The target is the Mth938-like domain-containing protein from Caldichromatium japonicum.

Target sequence: MKFAEIEQTEGHLVEAHGPGWVRISGQRYTQGLILTPAEIVSPWGPACASELDLEHLLDLTRFAPEVILIGTGQTTALLDPLLQAPFIQQRIGVEWMTTAAACRTYNILVAEGRRVVAALIID

Starting nanobody, numbered sequentially along the chain: QVQLQESGGGLVQPGGSLRLSCAASGSSLRILIMGWYRQAPGKQREQVATILITGSENYADSVKGRFTISRDNAKNTVYLQMNSLKPEDTAVYYCNAIYAVNKKSSDESWGQGTQVTVSS

The predicted pose of the binder on its target:
């Protein structure tokens, strides 16, 4: 027996991104989505960050995250801090940034073994 | 406003079990998160377990594997099954609920507390 040593962490990671799209596990997405290592849910969420509400954030908790990352699109949107308050009380971090930054941060946190859910608005 | 009523506390021997219940009432109830906190004399209140309306659960490390939280969304009731109780679990247990005020804001309610005493 001679060995191909195959050790690979399986899971979805962001491969590339650009204006209006992200590529994950060989597939290109142009609509908002939820991203975890185990699954991708698309379409998801509002067309723009200003429409995020408590129900959107609650939906993300079904993945049992330590951290929720919100990609707000091509530019950083200001989100109402009241949206994150109940989740911080439950020890769930909520952070928002451009979708490009969220893609990079997601890959880093997954590589560190953190339970992360990324919600990406793609505009 | 949401009002909370706890029940199920009492005196139990080490190794025993208790089940706490907390029923929420009020108009226009959408309760996002329900949970249990406890406070022993001279200590700060600490989180024991929480459960989101979606069913996601969170536990303090000190109770993992011994306590189970559950909720009945139709009855707006949360339960805490406490097994393998230890003297260190002795405390007043408080129910907590975080409920929606509108699409983008929430508020918080606390119960009056129920005593759990674990002693031989």
């Amino acid at each position: 027996m001679k060995f191909a040593e195959i050790e690979q962490t399986e899971g979805h990671l962001v491969e590339a991104h650009g204006p209006g799209w992200v590529r994950i596990s060989g597939q290109r997405y142009t609509q908002g989505l939820i991203l975890t290592p185990a699954e991708i849910v698309s379409p998801w969420g509002p067309a723009c960050a200003s429409e995020l509400d408590l129900e959107h954030l609650l939906d993300l908790t079904r993945f049992a995250p330590e951290v929720i990352l919100i990609g707000t699109g091509q530019t950083t949107a200001l989100l109402d801090p009241l949206l994150q308050a109940p989740f911080i009380q439950q020890r769930i971090g909520v952070e928002w940034m451009t979708t490009a930054a969220a893609c990079r941060t997601y890959n880093i946190l997954v590589a560190e073994g953190r339970r992360v859910v990324a919600a990406l608005i793609i505009d | 406003q949401v009002q909370l009523q706890e029940s199920g506390g009492g005196l139990v021997q080490p190794g025993g079990s208790l089940r706490l219940s907390c029923a929420a009432s009020g108009s226009s109830l959408r309760i996002l998160i329900m949970g249990w906190y406890r406070q022993a004399p001279g200590k700060q209140r600490e989180q024991v377990a929480t459960i989101l309306i979606t069913g996601s659960e969170n536990y303090a490390d000190s109770v993992k594997g011994r306590f189970t939280i559950s909720r009945d969304n139709a009855k707006n009731t949360v339960y805490l099954q406490m097994n393998s109780l230890k003297p260190e679990d002795t405390a007043v247990y408080y129910c907590n609920a975080i409920y929606a005020v509108n699409k983008k804001s929430s508020d918080e309610s606390w119960g009056q507390g129920t005593q759990v005493t674990v002693s031989s």

All structures and changes in binding described here were predicted by computation, and none was confirmed by measurement.

## Round 1: S106T

Once S106T was in the binder's sequence, predicted affinity was much higher, and this became the best design so far. In CDR3, serine had only grazed target P86. Threonine rested against target L54 and hydrogen-bonded to the backbone of target L82, probably because it combines a hydroxyl with a methyl suited to nonpolar neighbours. Elsewhere, binder I33 and T50 reached target Q89 and binder Q47 bonded to target R91, while binder T54 lost its hydrogen bond to target T61.

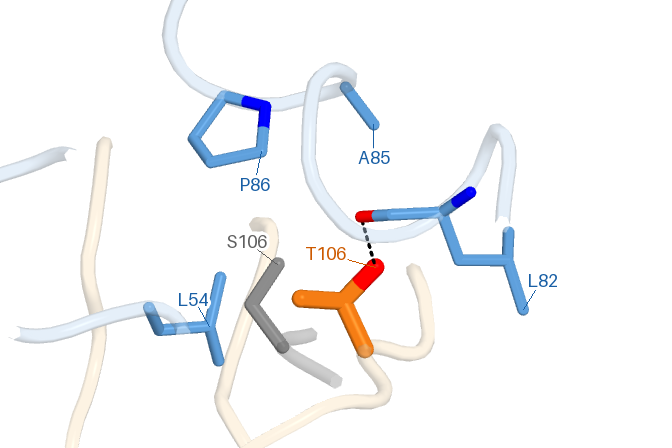
S106T is shown with target L54, L82, A85 and P86, with the old side chain gray, the new one orange and target residues blue. Throughout, dashed lines are the polar contacts of just the one model drawn; the description keeps to bonds found in a majority of the models.

## Round 2: I53F and A100F

Two swaps were made together, I53F in CDR2 and A100F in CDR3, and the predicted outcome was a large decline in binding. Binder I53 had lain against target L58, and binder A100 had just brushed target L54. The variant could not be placed reliably on the target and was dropped. Either ring may have been too bulky for these helical leucines.

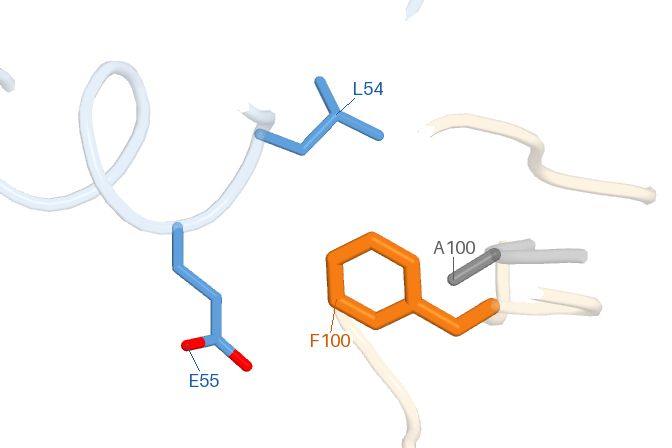
A100F is shown with target L54 and E55.

## Round 3: I33L

Following I33L, the binder was predicted to hold the target more tightly, and the swap was kept. This CDR1 position met target P86, Q89 and Q90 both before and after. Leucine branches farther from the backbone than isoleucine and may have fitted that helical surface better. Binder T106 also settled against target P86, although hydrogen bonds were lost from binder T50 and E108 to target Q89 and from the backbone of binder E57 to target Q90.

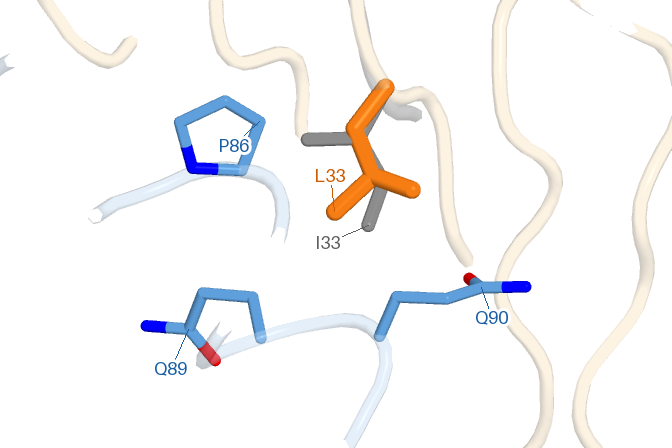
I33L is shown with target P86, Q89 and Q90.

## Round 4: S56N

S56N was evaluated for its effect on binding, and the prediction was about neutral. The CDR2 backbone here kept its hydrogen bond to target Q90, and asparagine added one to the backbone of target T61. Further bonds formed to target Q89 and Q90, but binder T106 lost its packing against target P86. Extra hydrogen bonds may gain little when they merely replace bonds to water. S56 was retained.

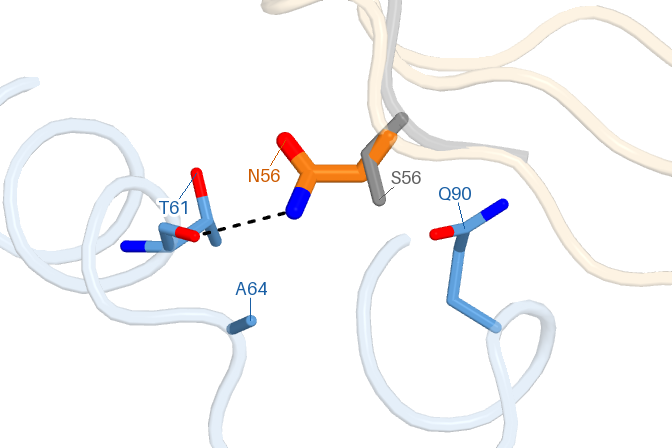
S56N is shown with target T61, A64 and Q90.

## Round 5: R30H and N102Y

Against the target, R30H with N102Y made for a much worse binder in the prediction, and neither was kept. In CDR1, arginine had formed a salt bridge with target E55, which the shorter, mostly neutral histidine scarcely reached. In CDR3, tyrosine remained as marginal to target L54 as asparagine had been. Binder Q47, I98 and T106 also lost contacts with target R91, Q89 and P86, respectively. Losing the grip on E55 plausibly contributed, but the swaps were not separated.

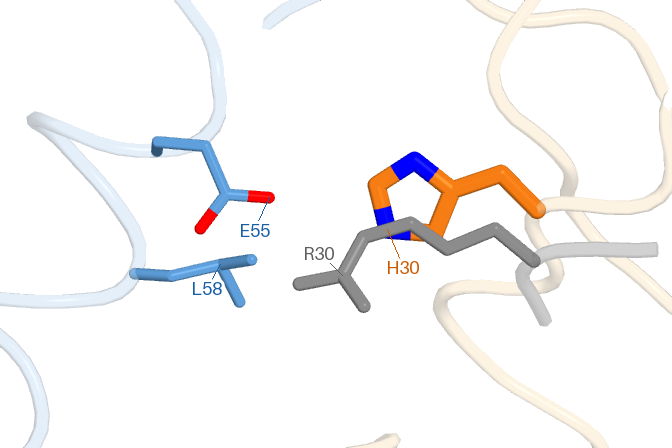
R30H is shown with target E55 and L58.

## Round 6: N58I

With N58I in the sequence, predicted affinity was far lower, so the asparagine stayed. This CDR2 residue had rested against target R91, in a loop, and the variant had no dependable bound structure. A branched, nonpolar side chain may have suited that charged neighbour poorly, or may have disturbed the shape of CDR2.

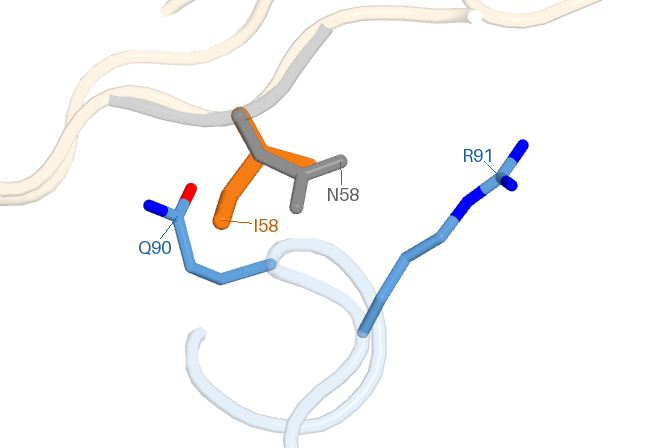
N58I is shown with target Q90 and R91, with the variant laid onto the earlier design's pose.

## Round 7: S56A and T106F

The binder received S56A and T106F, and the computed outcome was a steep decline in binding. No trustworthy complex emerged, and both swaps were discarded. Binder S56 had bonded to target Q90 through its backbone, which alanine could in principle also do. Phenylalanine, however, removed the hydroxyl that bonded to target L82 and brought a large ring to the site beside target L54 and P86. T106F was thus the likelier cause, though it was not isolated.

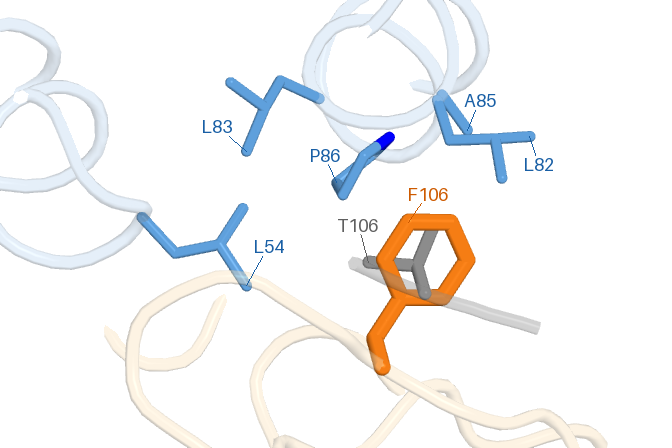
T106F is shown with target L54, L82, L83, A85 and P86.

## Round 8: L33N and I98S

Following L33N and I98S, the binder was expected to bind much less tightly, and the pair was set aside. Binder L33 had covered target P86, Q89 and Q90, while I98 in CDR3 had covered target A85, P86 and Q89. The variant's position on the target was uncertain. Together, the polar replacements probably stripped much of the nonpolar cover from this helix.

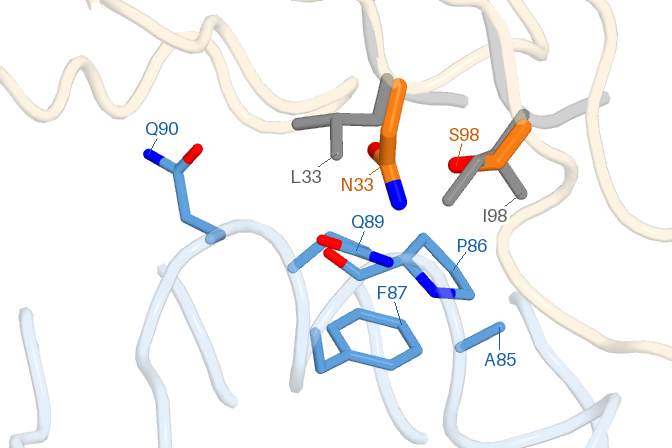
L33N and I98S are shown with target A85, P86, F87, Q89 and Q90, with the variant laid onto the earlier design's pose.

## Round 9: E57T and T106F

E57T and T106F were evaluated together, and the prediction was strongly unfavorable, with no reliable binding arrangement. Binder E57, in CDR2, had only skimmed target Q90, whereas binder T106 had engaged target L54, L82 and P86. A second large decline with T106F strengthened the suspicion that the ring did not fit, although it again had a companion swap. Neither change was carried forward.

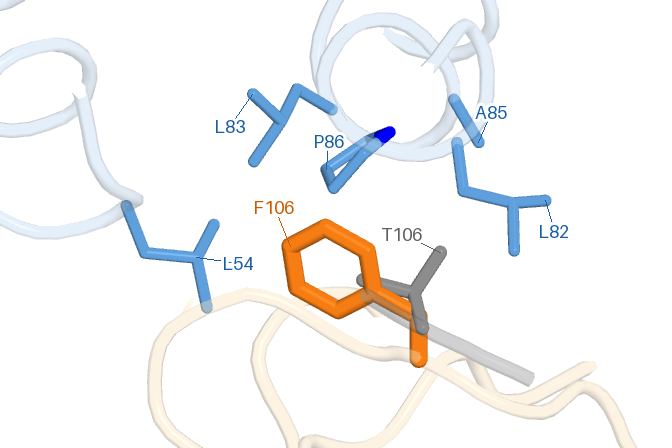
T106F is shown with target L54, L82, L83, A85 and P86.

## Round 10: R30Y and E57D

Against the target, R30Y with E57D made for an essentially unchanged binder in the prediction. Tyrosine replaced the salt bridge to target E55 with a hydrogen bond, and aspartate stayed on the fringe of target Q90, as glutamate had. Unless the swaps offset each other, binder position 30 could do without a positive charge, perhaps because tyrosine, unlike histidine, still reached E55. The best design so far stayed as it was.

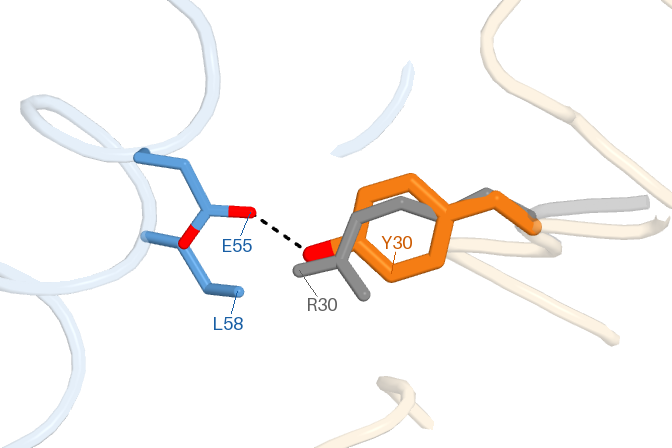
R30Y is shown with target E55 and L58.

## Round 11: E57A and E108Q

Once E57A and E108Q were in the sequence, predicted affinity was higher, and the variant became the best design so far. Alanine remained peripheral to target Q90. In CDR3, glutamine hydrogen-bonded to target Q89, which the glutamate had by then hardly touched, and elsewhere binder T54 came to lie against target L58. An amide can both donate and accept hydrogen bonds, which suits a glutamine partner. Both swaps also removed a negative charge, and the credit could not be assigned to either alone.

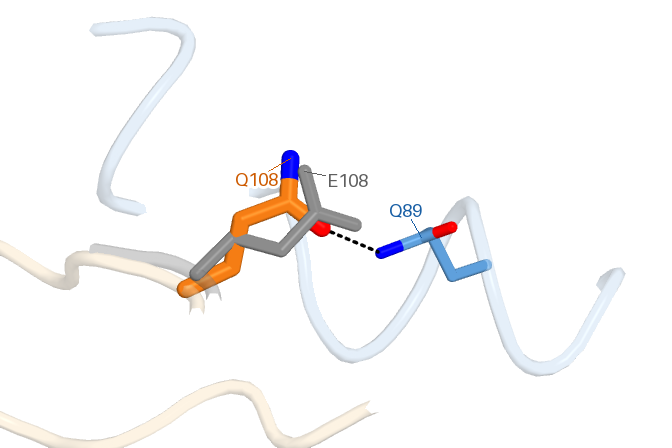
E108Q is shown with target Q89.

## Round 12: T50K and T106L

T50K and T106L were introduced together, and the predicted outcome was a sharp decline in binding, so both threonines stayed. Binder T50, in CDR2, had hydrogen-bonded to target Q90, and binder T106 to the backbone of target L82. No convincing complex was obtained. Lysine may have been too long for its site, while leucine lacked the hydroxyl needed to repeat threonine's bond to L82.

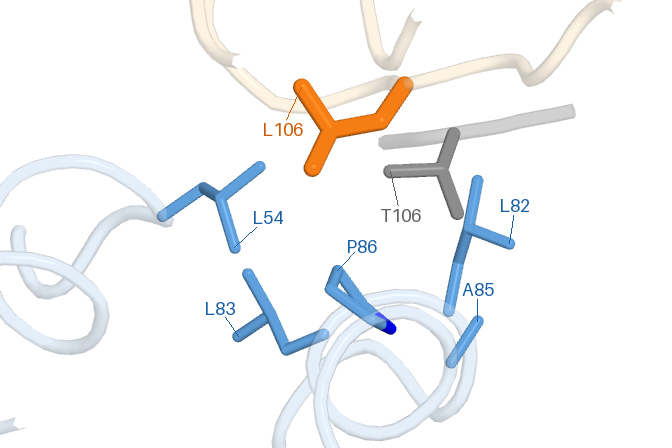
T106L is shown with target L54, L82, L83, A85 and P86.

## Round 13: L52S

Following L52S, the binder was predicted to hold the target far more weakly, and the swap was dropped. In CDR2, leucine had lain against target T61 and Q90, but serine made only glancing contact with Q90. Binder I53 and T54 also lost their packing against target L58. The leucine therefore seemed both to fill space between the target's helices and to support its neighbours in the loop.

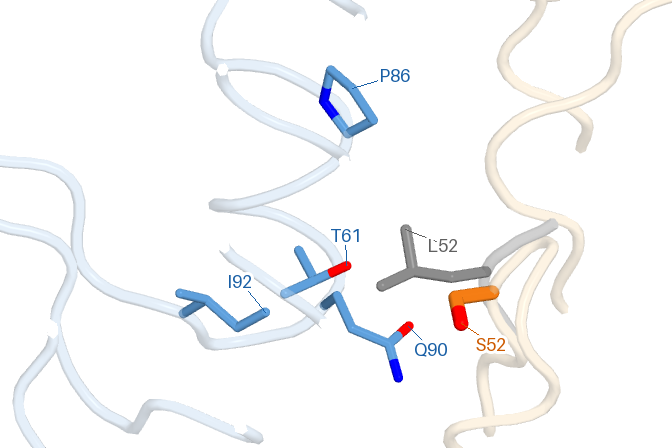
L52S is shown with target T61, P86, Q90 and I92.

## Round 14: L52I

L52I was evaluated next, and the prediction for binding was unfavorable. Isoleucine kept target Q90 but exchanged target T61 for L58 and F87. Binder T54 left target L58 and hydrogen-bonded to target T61 instead. The contact changes alone did not explain the decline, though branching close to the backbone may have given a less comfortable fit. Leucine was retained.

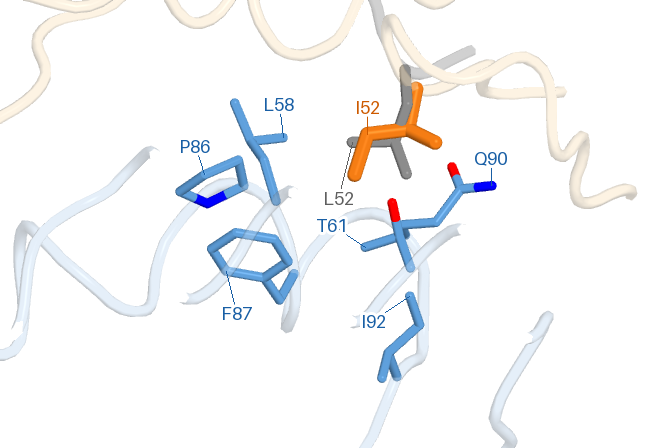
L52I is shown with target L58, T61, P86, F87, Q90 and I92.

## Round 15: T50L

Against the target, T50L made for a worse binder in the prediction and was not kept. Leucine gave up threonine's hydrogen bond to target Q90 and leaned on target Q89 instead. Binder N58 gained a bond to the backbone of Q90, while binder I98 lost contact with target A85. A small polar side chain appeared to suit these glutamines better than a larger nonpolar one.

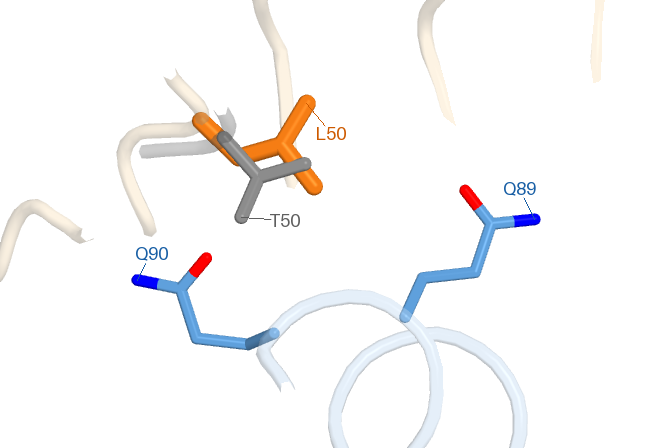
T50L is shown with target Q89 and Q90.

## Round 16: L33I and T54I

With L33I and T54I in the sequence, predicted affinity was much lower, and both were discarded. Binder L33 had met target P86, Q89 and Q90, and binder T54 had met target L58, but the variant could not be positioned with confidence. Isoleucine at 33 had supported a modelled complex in earlier designs, so the added bulk or lost hydroxyl at 54 was suspect, though it was not tested alone.

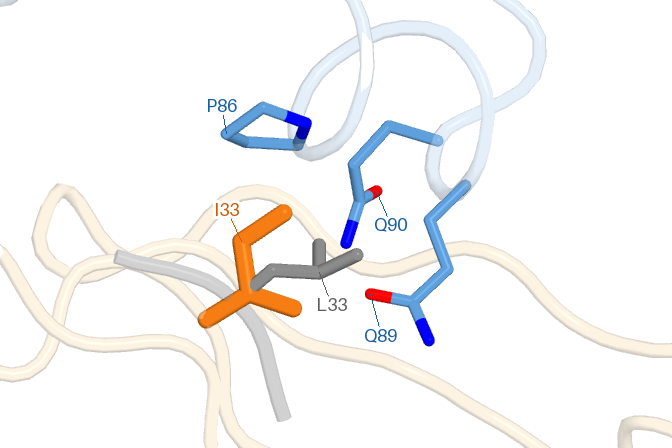
L33I is shown with target P86, Q89 and Q90.

## Round 17: L52T

A single swap was made, L52T, and the computed outcome was a large decline in binding. Leucine had spanned target T61 and Q90, whereas the threonine variant yielded no dependable complex and was dropped. Serine and threonine, both small and polar, had now fared worse than isoleucine. The position appeared to need nonpolar bulk first and leucine's particular shape second.

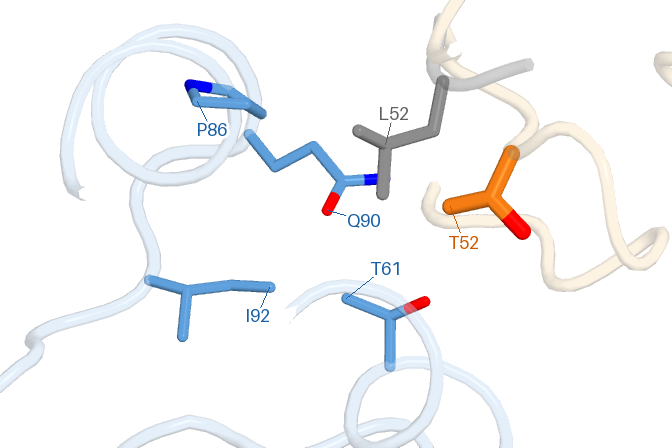
L52T is shown with target T61, P86, Q90 and I92.

## Round 18: S105W

Following S105W, the binder was predicted to bind less tightly than the best design so far, and serine stayed. This CDR3 serine had lightly touched target L54 and L82. Tryptophan pressed against L82, but binder I98 lost its contact with target A85. Accommodating the large ring may have shifted the loop at a cost greater than the new packing repaid.

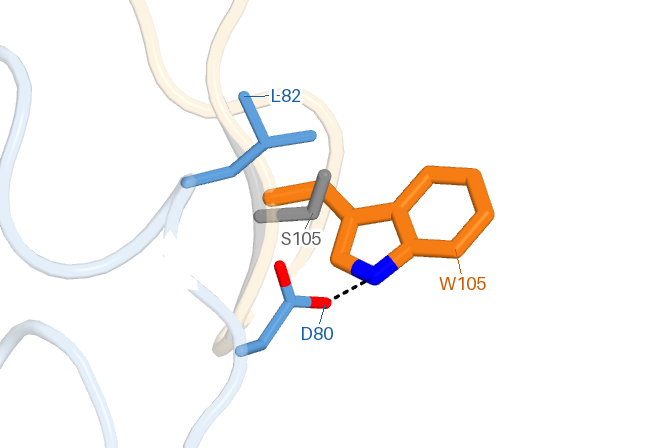
S105W is shown with target D80 and L82.

## What the target wanted

The best design overall came from round 11 and carried I33L, E57A, S106T and E108Q. It was predicted to bind far better than the starting nanobody, with a confidently modelled interface.

Final sequence: QVQLQESGGGLVQPGGSLRLSCAASGSSLRILLMGWYRQAPGKQREQVATILITGSANYADSVKGRFTISRDNAKNTVYLQMNSLKPEDTAVYYCNAIYAVNKKSTDQSWGQGTQVTVSS

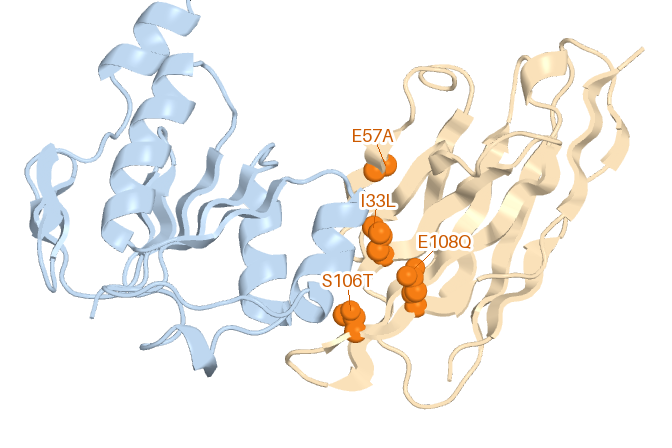
The whole final complex is shown with the target pale blue, the binder pale orange and the side chains that differ from the start as orange spheres.

The predictions favored well-fitted nonpolar side chains over the target's helices. Binder L32, L33 and I98 together covered target L54, A85, P86, Q89 and Q90, while binder L52, I53 and T54 met target L58, T61 and Q90. Leucine was preferred to isoleucine at both 33 and 52. Threonine at binder position 106 gave the largest predicted gain, combining contact with target L54 and P86 and a hydrogen bond to the backbone of target L82.

Around that core, the predictions favored polar partners: binder T50 for target Q90, N58 beside target R91, and arginine, or possibly tyrosine, at 30 for target E55. Neutral residues at binder positions 57 and 108 helped as a pair. In the final model, framework Y37 and Q47 also bonded to target Q89, and binder K103 and K104 held the target's stretch from S50 to L54, though none of these was varied.

The predictions argued against small polar residues at binder position 52, leucine at 50, isoleucine at 58 and tryptophan at 105. With less certainty, because the swaps came in pairs, they also disfavored bulky replacements at 106, aromatic rings at 53 and 100, and polar residues at 33 and 98.